How does a protein grip a surface where acidic side chains, which are costly to strip of water, lie right beside greasy ones? That is the problem posed by this largely helical site on a polyketide synthase, and the binder facing it is a nanobody.

The target, possibly a single domain of the enzyme: MTTDAPTIESWLMGRVVAYGKVDAGTFDAATPLADLGLDSVYALTLCGDIEDEFDLDVDPTIVWDHPTIGELAEGISERLAAA

The starting nanobody: QVQLVESGGGLVQAGGSLRLSCAASGLTSSLRFLAWFRRAPGKEREFVAAINTSRGTTYYADSVKGRFTISRDHAKNTVSLQMNSLRPEDTAVYYCAAIPVIYDLETGLNIIDVYWGQGTRVTVSA

This is the structural model for those sequences.
């Protein structure tokens, strides 16, 4: 897995589709996560998926602090670069 | 099958303390978080606290930081929430949640299934 933000963004969009609340092609990286049906339970689940995929040690608040997939991808990329 | 049983709720005066416990059975090693959520009357369920089961790190909603402490007792396979300096706005039904990473790597399916307890009521009187 590359660490650049566009690659992470694509992976995140796949995770959101896999959660079963929205279909591919009905949203983009600027769509607020709240509009994608991601409540606090799904936010914690996404955090766990991020930790597993990228071997990162993240606080679940990363999902709450970055309200779009695009912003979240940038936040992940920054943490990977600092690791 | 996974079962979560909460205990420790009750009526307490503002400024008081309660300790909630959640006994988990049927769990596998695939859990990512053990967590507490709450639902106040007329509101949506909201996050209170979580503990990462592998790393042991803890996380709290801003509204409870400094007052609530989540802990895990490995010997008893329980998760607890120590609630100090309780306020009337803490009145809610508190739910224990087990948040697994349900991820079938061989098929690529990611099925999210959160296990919930039935809840324990906490009432904080002014």
């Amino acid at each position: 897995m590359t660490t650049d933000a566009p690659t992470i963004e694509s992976w995140l969009m796949g995770r959101v589709v896999a959660y079963g609340k929205v279909d591919a092609g009905t949203f983009d990286a600027a769509t607020p996560l709240a509009d994608l049906g991601l409540d606090s339970v799904y936010a914690l689940t996404l955090c766990g998926d991020i930790e597993d995929e990228f071997d990162l040690d993240v606080d679940p608040t990363i999902v709450w602090d970055h309200p779009t997939i695009g912003e979240l991808a940038e936040g992940i990329s920054e943490r990977l670069a600092a690791a | 099958q996974v079962q979560l049983v909460e205990s420790g709720g009750g009526l307490v005066q503002a400024g008081g303390s309660l300790r909630l416990s959640c006994a988990a059975s049927g769990l596998t090693s695939s859990l990512r978080f053990l967590a507490w959520f709450r639902r106040a009357p007329g509101k949506e369920r909201e996050f209170v606290a979580a503990i990462n089961t592998s790393r042991g790190t803890t996380y709290y909603a801003d509204s409870v930081k400094g007052r609530f402490t989540i802990s895990r007792d490995h010997a008893k396979n329980t998760v607890s929430l120590q609630m100090n300096s309780l306020r009337p706005e803490d009145t809610a039904v508190y739910y224990c949640a087990a948040i697994p990473v349900i991820y079938d790597l061989e098929t690529g399916l990611n099925i999210i299934d959160v296990y919930w307890g039935q809840g324990t009521r906490v009432t904080v009187s002014a």

All structures and outcomes here come from computation, not from experiment. Numbering is sequential along each chain and follows no antibody scheme. Mutations are always in the binder, and each variant is built on and compared with the baseline, the best design so far.

What does R32->Y do in CDR1, when the starting design has no reliable docking arrangement from which to read contacts?

Prediction: The mutation is neutral and is not kept. The binder's placement remains uncertain.

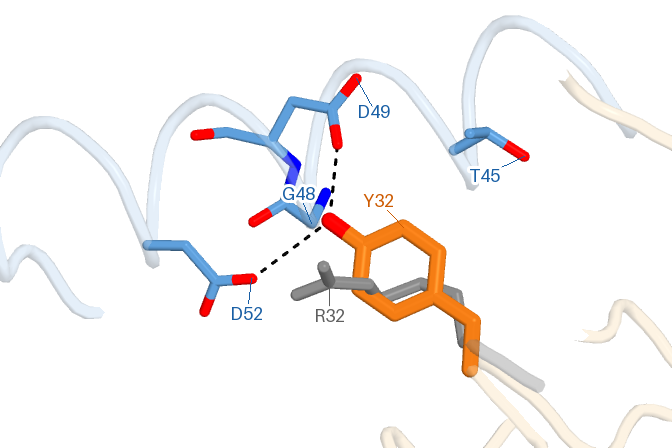
R32->Y near target T45, G48, D49 and D52, with the old binder overlaid on the new pose; the old side chain is gray, the new one orange and target residues blue. Dashes in these pictures mark polar contacts in a single prediction; the description keeps to bonds found in a majority of the models.

What about F33->I + R55->H + N110->I, one in each CDR, all at positions with no established contacts?

Prediction: This variant scores below the baseline and is dropped. Neither design docks convincingly, so contacts cannot explain the difference.

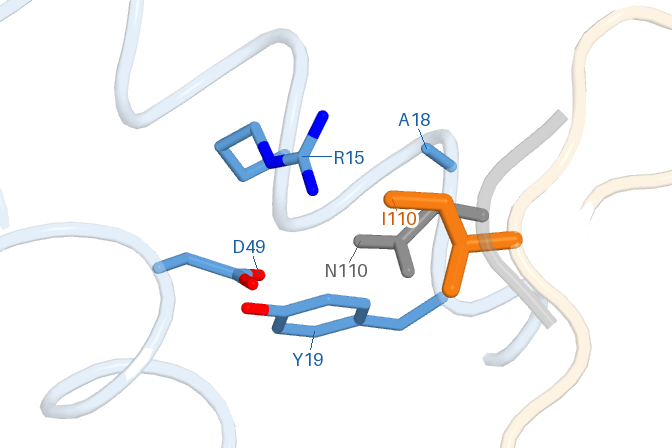
N110->I near target R15, A18, Y19 and D49.

Does it matter if N110->D puts a negative charge in CDR3, where the asparagine has no known partner?

Prediction: Predicted affinity is about the same, and no clear binding mode emerges. The starting design remains the baseline.

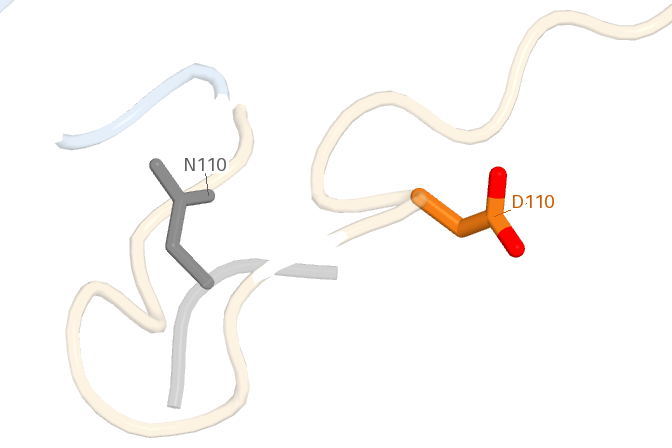
N110->D, with the old binder overlaid on the new pose and no target residue near enough to draw.

What happens when Y59->K replaces a CDR2 tyrosine whose contacts are likewise undefined?

Prediction: The variant is predicted to bind better and becomes the baseline. A defined complex now appears, in which binder K59 forms salt bridges with target E51 and D57, hydrogen-bonds to the backbone of target V58, and rests against target C47 and P60. Lysine probably suits this spot because its hydrocarbon stem can cover nonpolar surface while its charged tip reaches the acids.

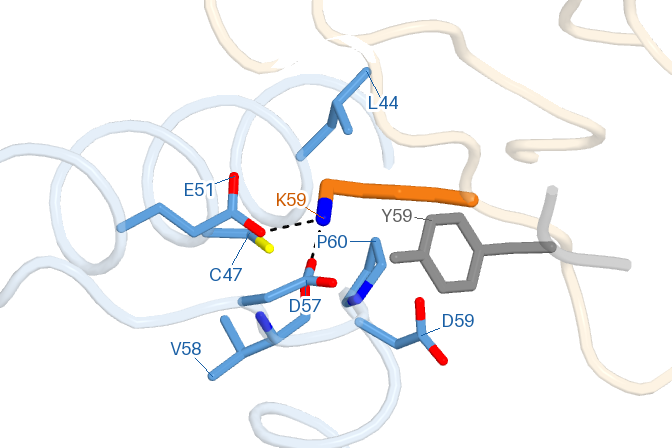
Y59->K among target L44, C47, E51, D57, V58 and P60.

In CDR2, binder R55 lies against target E51, pairs with target D55 and hydrogen-bonds to the backbone of target L56. What does R55->K do?

Prediction: The swap is predicted to be harmless, but is not adopted. The lysine pairs with target D52 instead, suggesting that this acidic patch offers a positive side chain alternative partners.

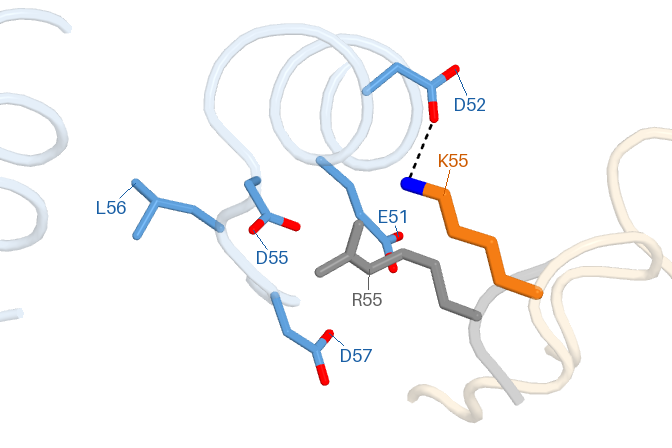
R55->K near target E51, D52, D55, L56 and D57.

How does N52->Y + K59->Q + L109->Y fare? In CDR2, N52 hydrogen-bonds to target E51 and K59 bridges target E51 and D57, while L109 in CDR3 touches target A18.

Prediction: Predicted affinity is far lower, and the variant, which no longer docks reliably, is discarded. Losing the lysine's charge and crowding target E51 are plausible causes, though the mutations cannot be judged separately.

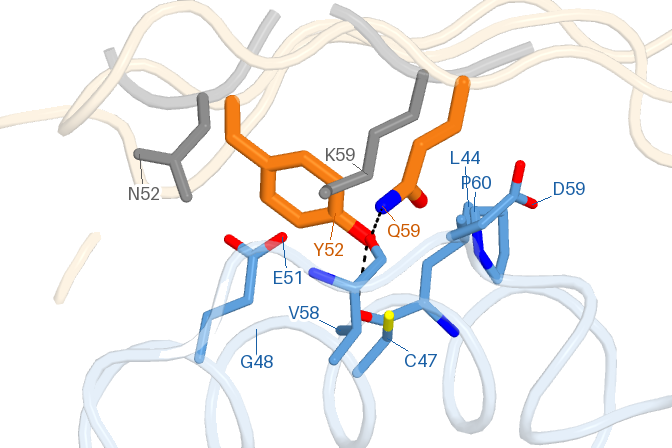
K59->Q + N52->Y near target L44, C47, G48, E51 and P60.

What comes of T107->S, at a CDR3 position with no lasting contact with the target?

Prediction: It scores level with the baseline, which stays. The serine also finds no partner. Binder I102 and L105 gain contacts with target T45 and A18, respectively, without evident benefit.

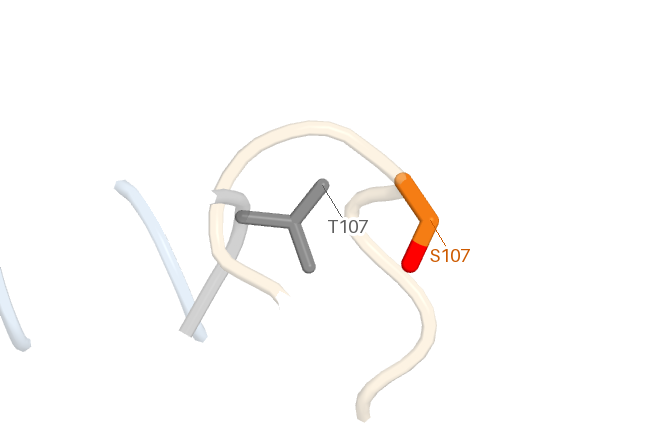
T107->S, with the old binder overlaid on the new pose and no target residue within drawing range.

Binder L109 leans on target A18. What does a larger side chain do there, in L109->F?

Prediction: The change is neutral and is left behind. The ring spreads over target G14, R15 and A18, and binder V114 meets target V41. Touching more surface does not necessarily raise predicted affinity.

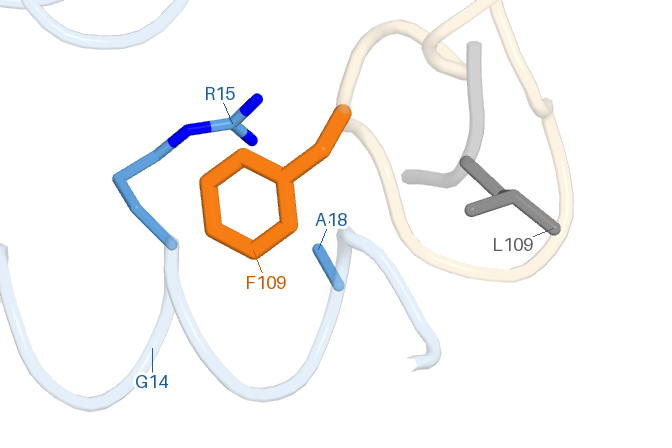
L109->F beside target G14, R15 and A18, with the old binder overlaid on the new pose.

What follows from K59->Y + N110->D + D113->E, which replaces the lysine bridging target E51 and D57, plus two CDR3 residues without steady partners?

Prediction: Predicted affinity is roughly unchanged, and the baseline stands. Binder Y59 contacts target L44 and P60 and hydrogen-bonds to target E51. Binder D110 gains a salt bridge to target R15 and a backbone-to-backbone hydrogen bond with target A18, though it sits near the like charge of target D49. Aromatic packing shifts elsewhere too. The aspartate's gains may offset the loss of the lysine's salt bridges.

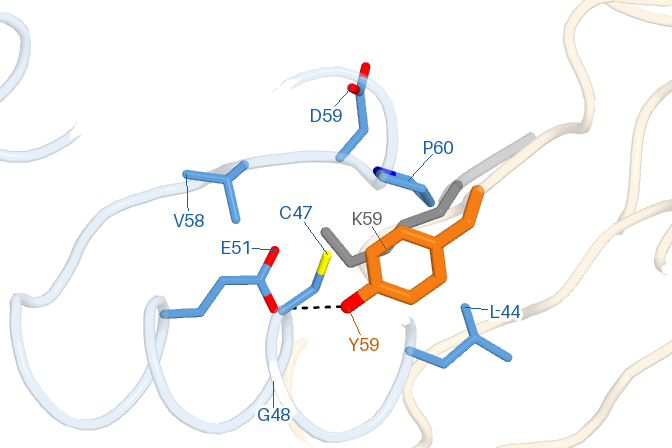
K59->Y among target L44, C47, E51 and P60.

And P100->Y + G108->R + N110->D, at three CDR3 positions that make no consistent contact?

Prediction: The combination is beneficial, and all three mutations enter the baseline. Of the new residues, only D110 engages the target, again through target R15 and the A18 backbone. Elsewhere, binder R32 hydrogen-bonds to the backbone of target G48, binder R55 pairs with target E51, and the binder Y60 backbone bonds to target D59. Binder D110 may contribute once the binder is seated, but it was neutral alone in the starting design, so credit stays with the group.

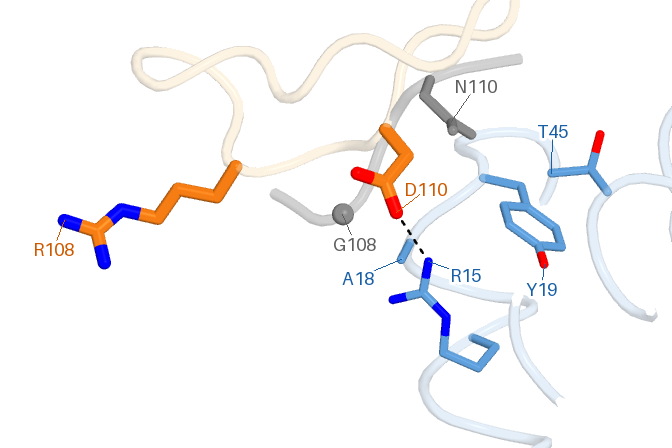
N110->D + G108->R near target R15, A18, Y19 and T45.

What is the effect of T28->N + K59->Y + Y100->F? Neither T28 in CDR1 nor Y100 in CDR3 has a regular partner, whereas binder K59 pairs with target E51 and D57.

Prediction: This variant is predicted to bind worse and is set aside. Binder Y59 lies against target L44, C47, E51 and P60 and hydrogen-bonds to that glutamate, but cannot form salt bridges. Despite some new contacts elsewhere, framework residues F37, F47 and Y60 let go of target V41, P60 and D59, respectively. The lost charge is the likeliest cause, this time with no newly added D110 to compensate.

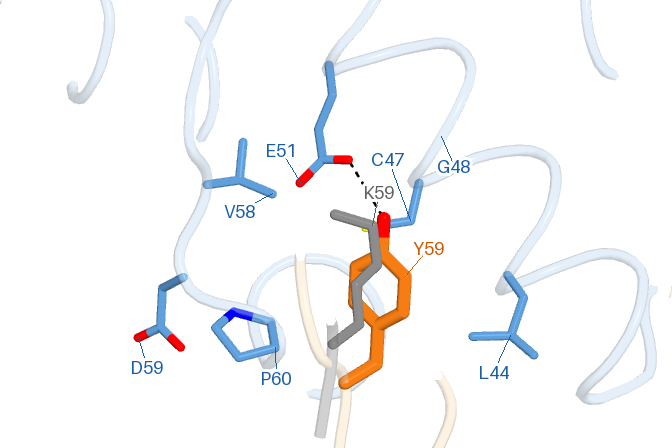
K59->Y beside target L44, C47, E51, D59 and P60.

Binder N52 hydrogen-bonds to target E51. What if N52->R places a positive charge there?

Prediction: The result is neutral, so the asparagine stays. Binder R52 forms salt bridges with target E51 and D52 and bonds to the target G48 backbone, but binder R32 loses its hold on that same G48 and D52. One arginine appears simply to take over the other's partners.

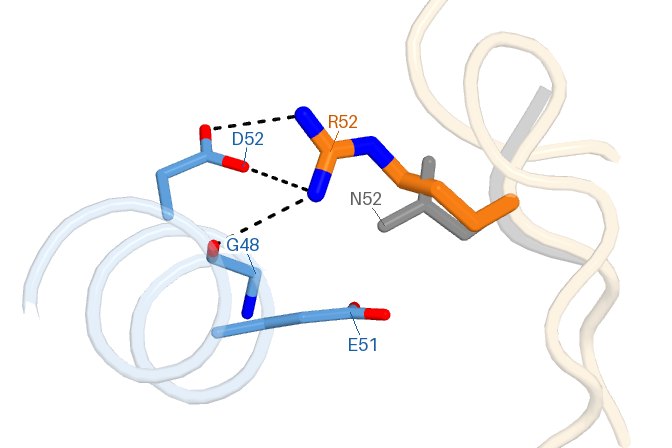
N52->R near target G48, E51 and D52.

How does R32->G + R55->G + I112->F compare? Binder R32 pairs with target D49 and D52, binder R55 with target E51, D52 and D55, and I112 in CDR3 nestles against target Y19, Y42 and T45.

Prediction: It scores far below the baseline and is rejected, with no dependable binding mode left. Glycine removes the salt bridges and may loosen the loops, while phenylalanine may fit poorly where isoleucine sat. Any of these could contribute.

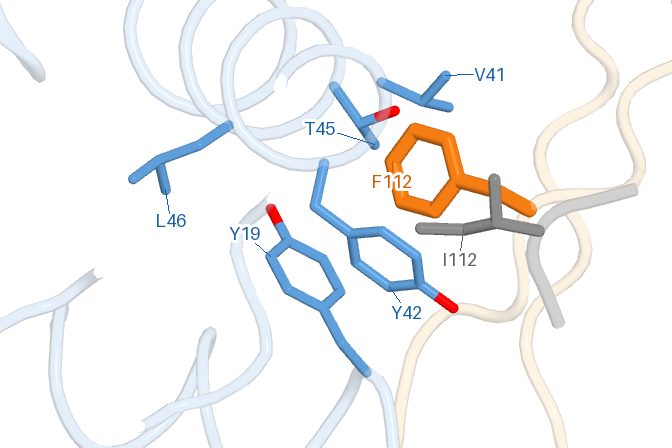
I112->F near target Y19, V41, Y42, T45 and L46, with the variant overlaid on the earlier design's pose.

In CDR3, I99 sits against target V41. What does I99->K do?

Prediction: This mutation is predicted to be strongly deleterious and is not kept. The binder can no longer be placed with confidence. The likely reason is that a charge is forced into a nonpolar contact, where it sheds water without adequate compensation.

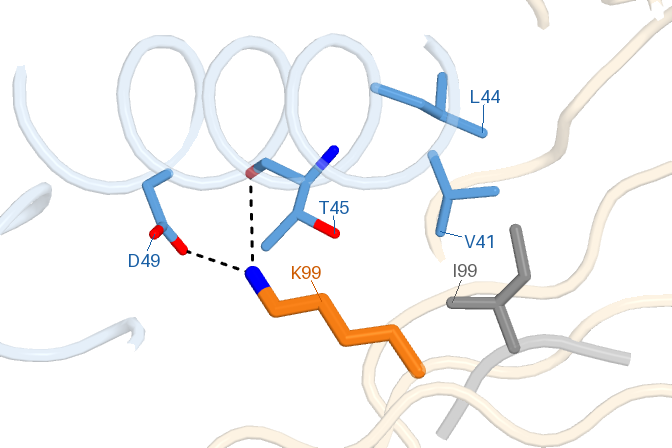
I99->K near target V41, L44, T45 and D49.

What about A35->L + R55->Y + T58->S? A35 in CDR1 grazes target L44; in CDR2, R55 pairs with target E51, D52 and D55, and T58 just brushes target D59.

Prediction: The variant is predicted to bind far worse, loses its defined placement and is dropped. Tyrosine cannot replace the arginine's salt bridges, and leucine may be too bulky beside target L44, but neither effect is isolated.

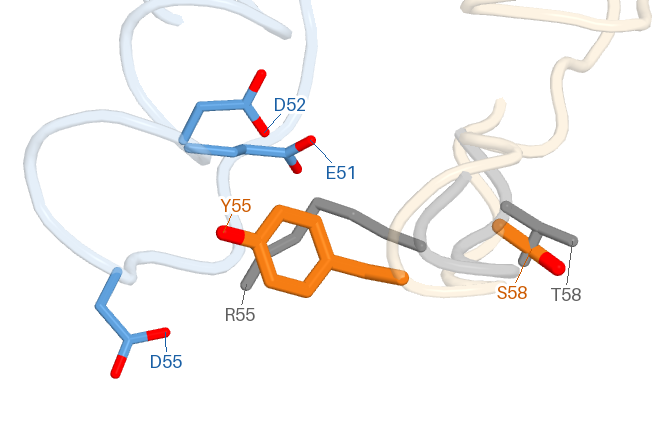
R55->Y + T58->S near target E51, D52 and D55.

In CDR3, V101 makes only glancing contact with target T45. What does V101->K do?

Prediction: Predicted affinity is higher, and the mutation is kept. Binder K101 forms a salt bridge with target D49, which apparently outweighs both its closeness to the positive target R15 and the lost contact between binder I112 and target Y19.

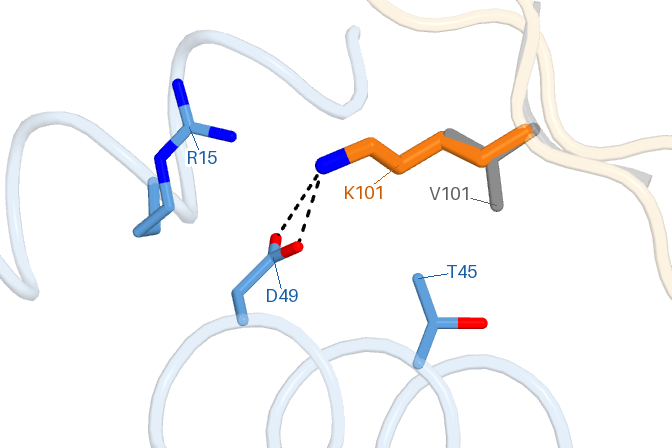
V101->K near target R15, T45 and D49.

Which design comes out best overall?

The one carrying Y59->K + P100->Y + V101->K + G108->R + N110->D. It is predicted to bind far better than the start, with moderate confidence in the modelled interface.

Its sequence: QVQLVESGGGLVQAGGSLRLSCAASGLTSSLRFLAWFRRAPGKEREFVAAINTSRGTTKYADSVKGRFTISRDHAKNTVSLQMNSLRPEDTAVYYCAAIYKIYDLETRLDIIDVYWGQGTRVTVSA

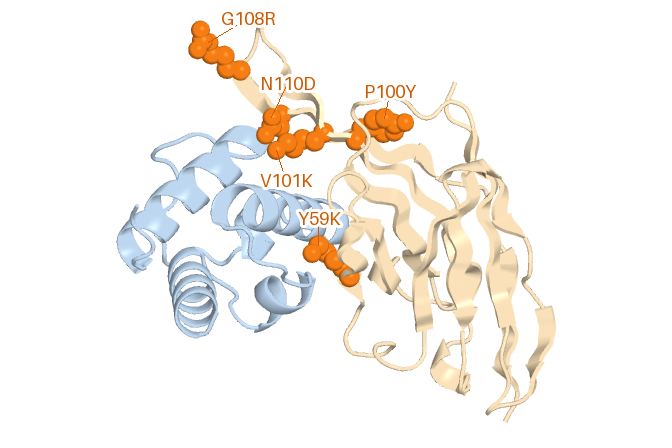
The whole final complex, with the target pale blue, the binder pale orange and side chains that differ from the start as orange spheres.

What does this target want from a binder?

The predictions favor long, positive side chains aimed at its acids: binder K59 at target E51 and D57, binder K101 at target D49, binder R32 at target D49 and D52, and arginine or lysine at binder position 55 near target D52. The lysines at 59 and 101 have the clearest support, since each helps as a single mutation. Binder D110 supplies the opposite charge for target R15, although its benefit is never isolated.

They also favor keeping the nonpolar contacts nonpolar. Binder F37, I99, V114 and W116 surround target V41, binder F33, F47 and A50 cover target L44, and binder I112 meets target Y42.

The predictions argue against lysine at binder position 99 and, less directly, against combinations that remove the positive charge at 32, 55 or 59 while adding bulk to the interface. Extra charge seems to bring little where it only displaces a neighbor from its partners, as at binder position 52.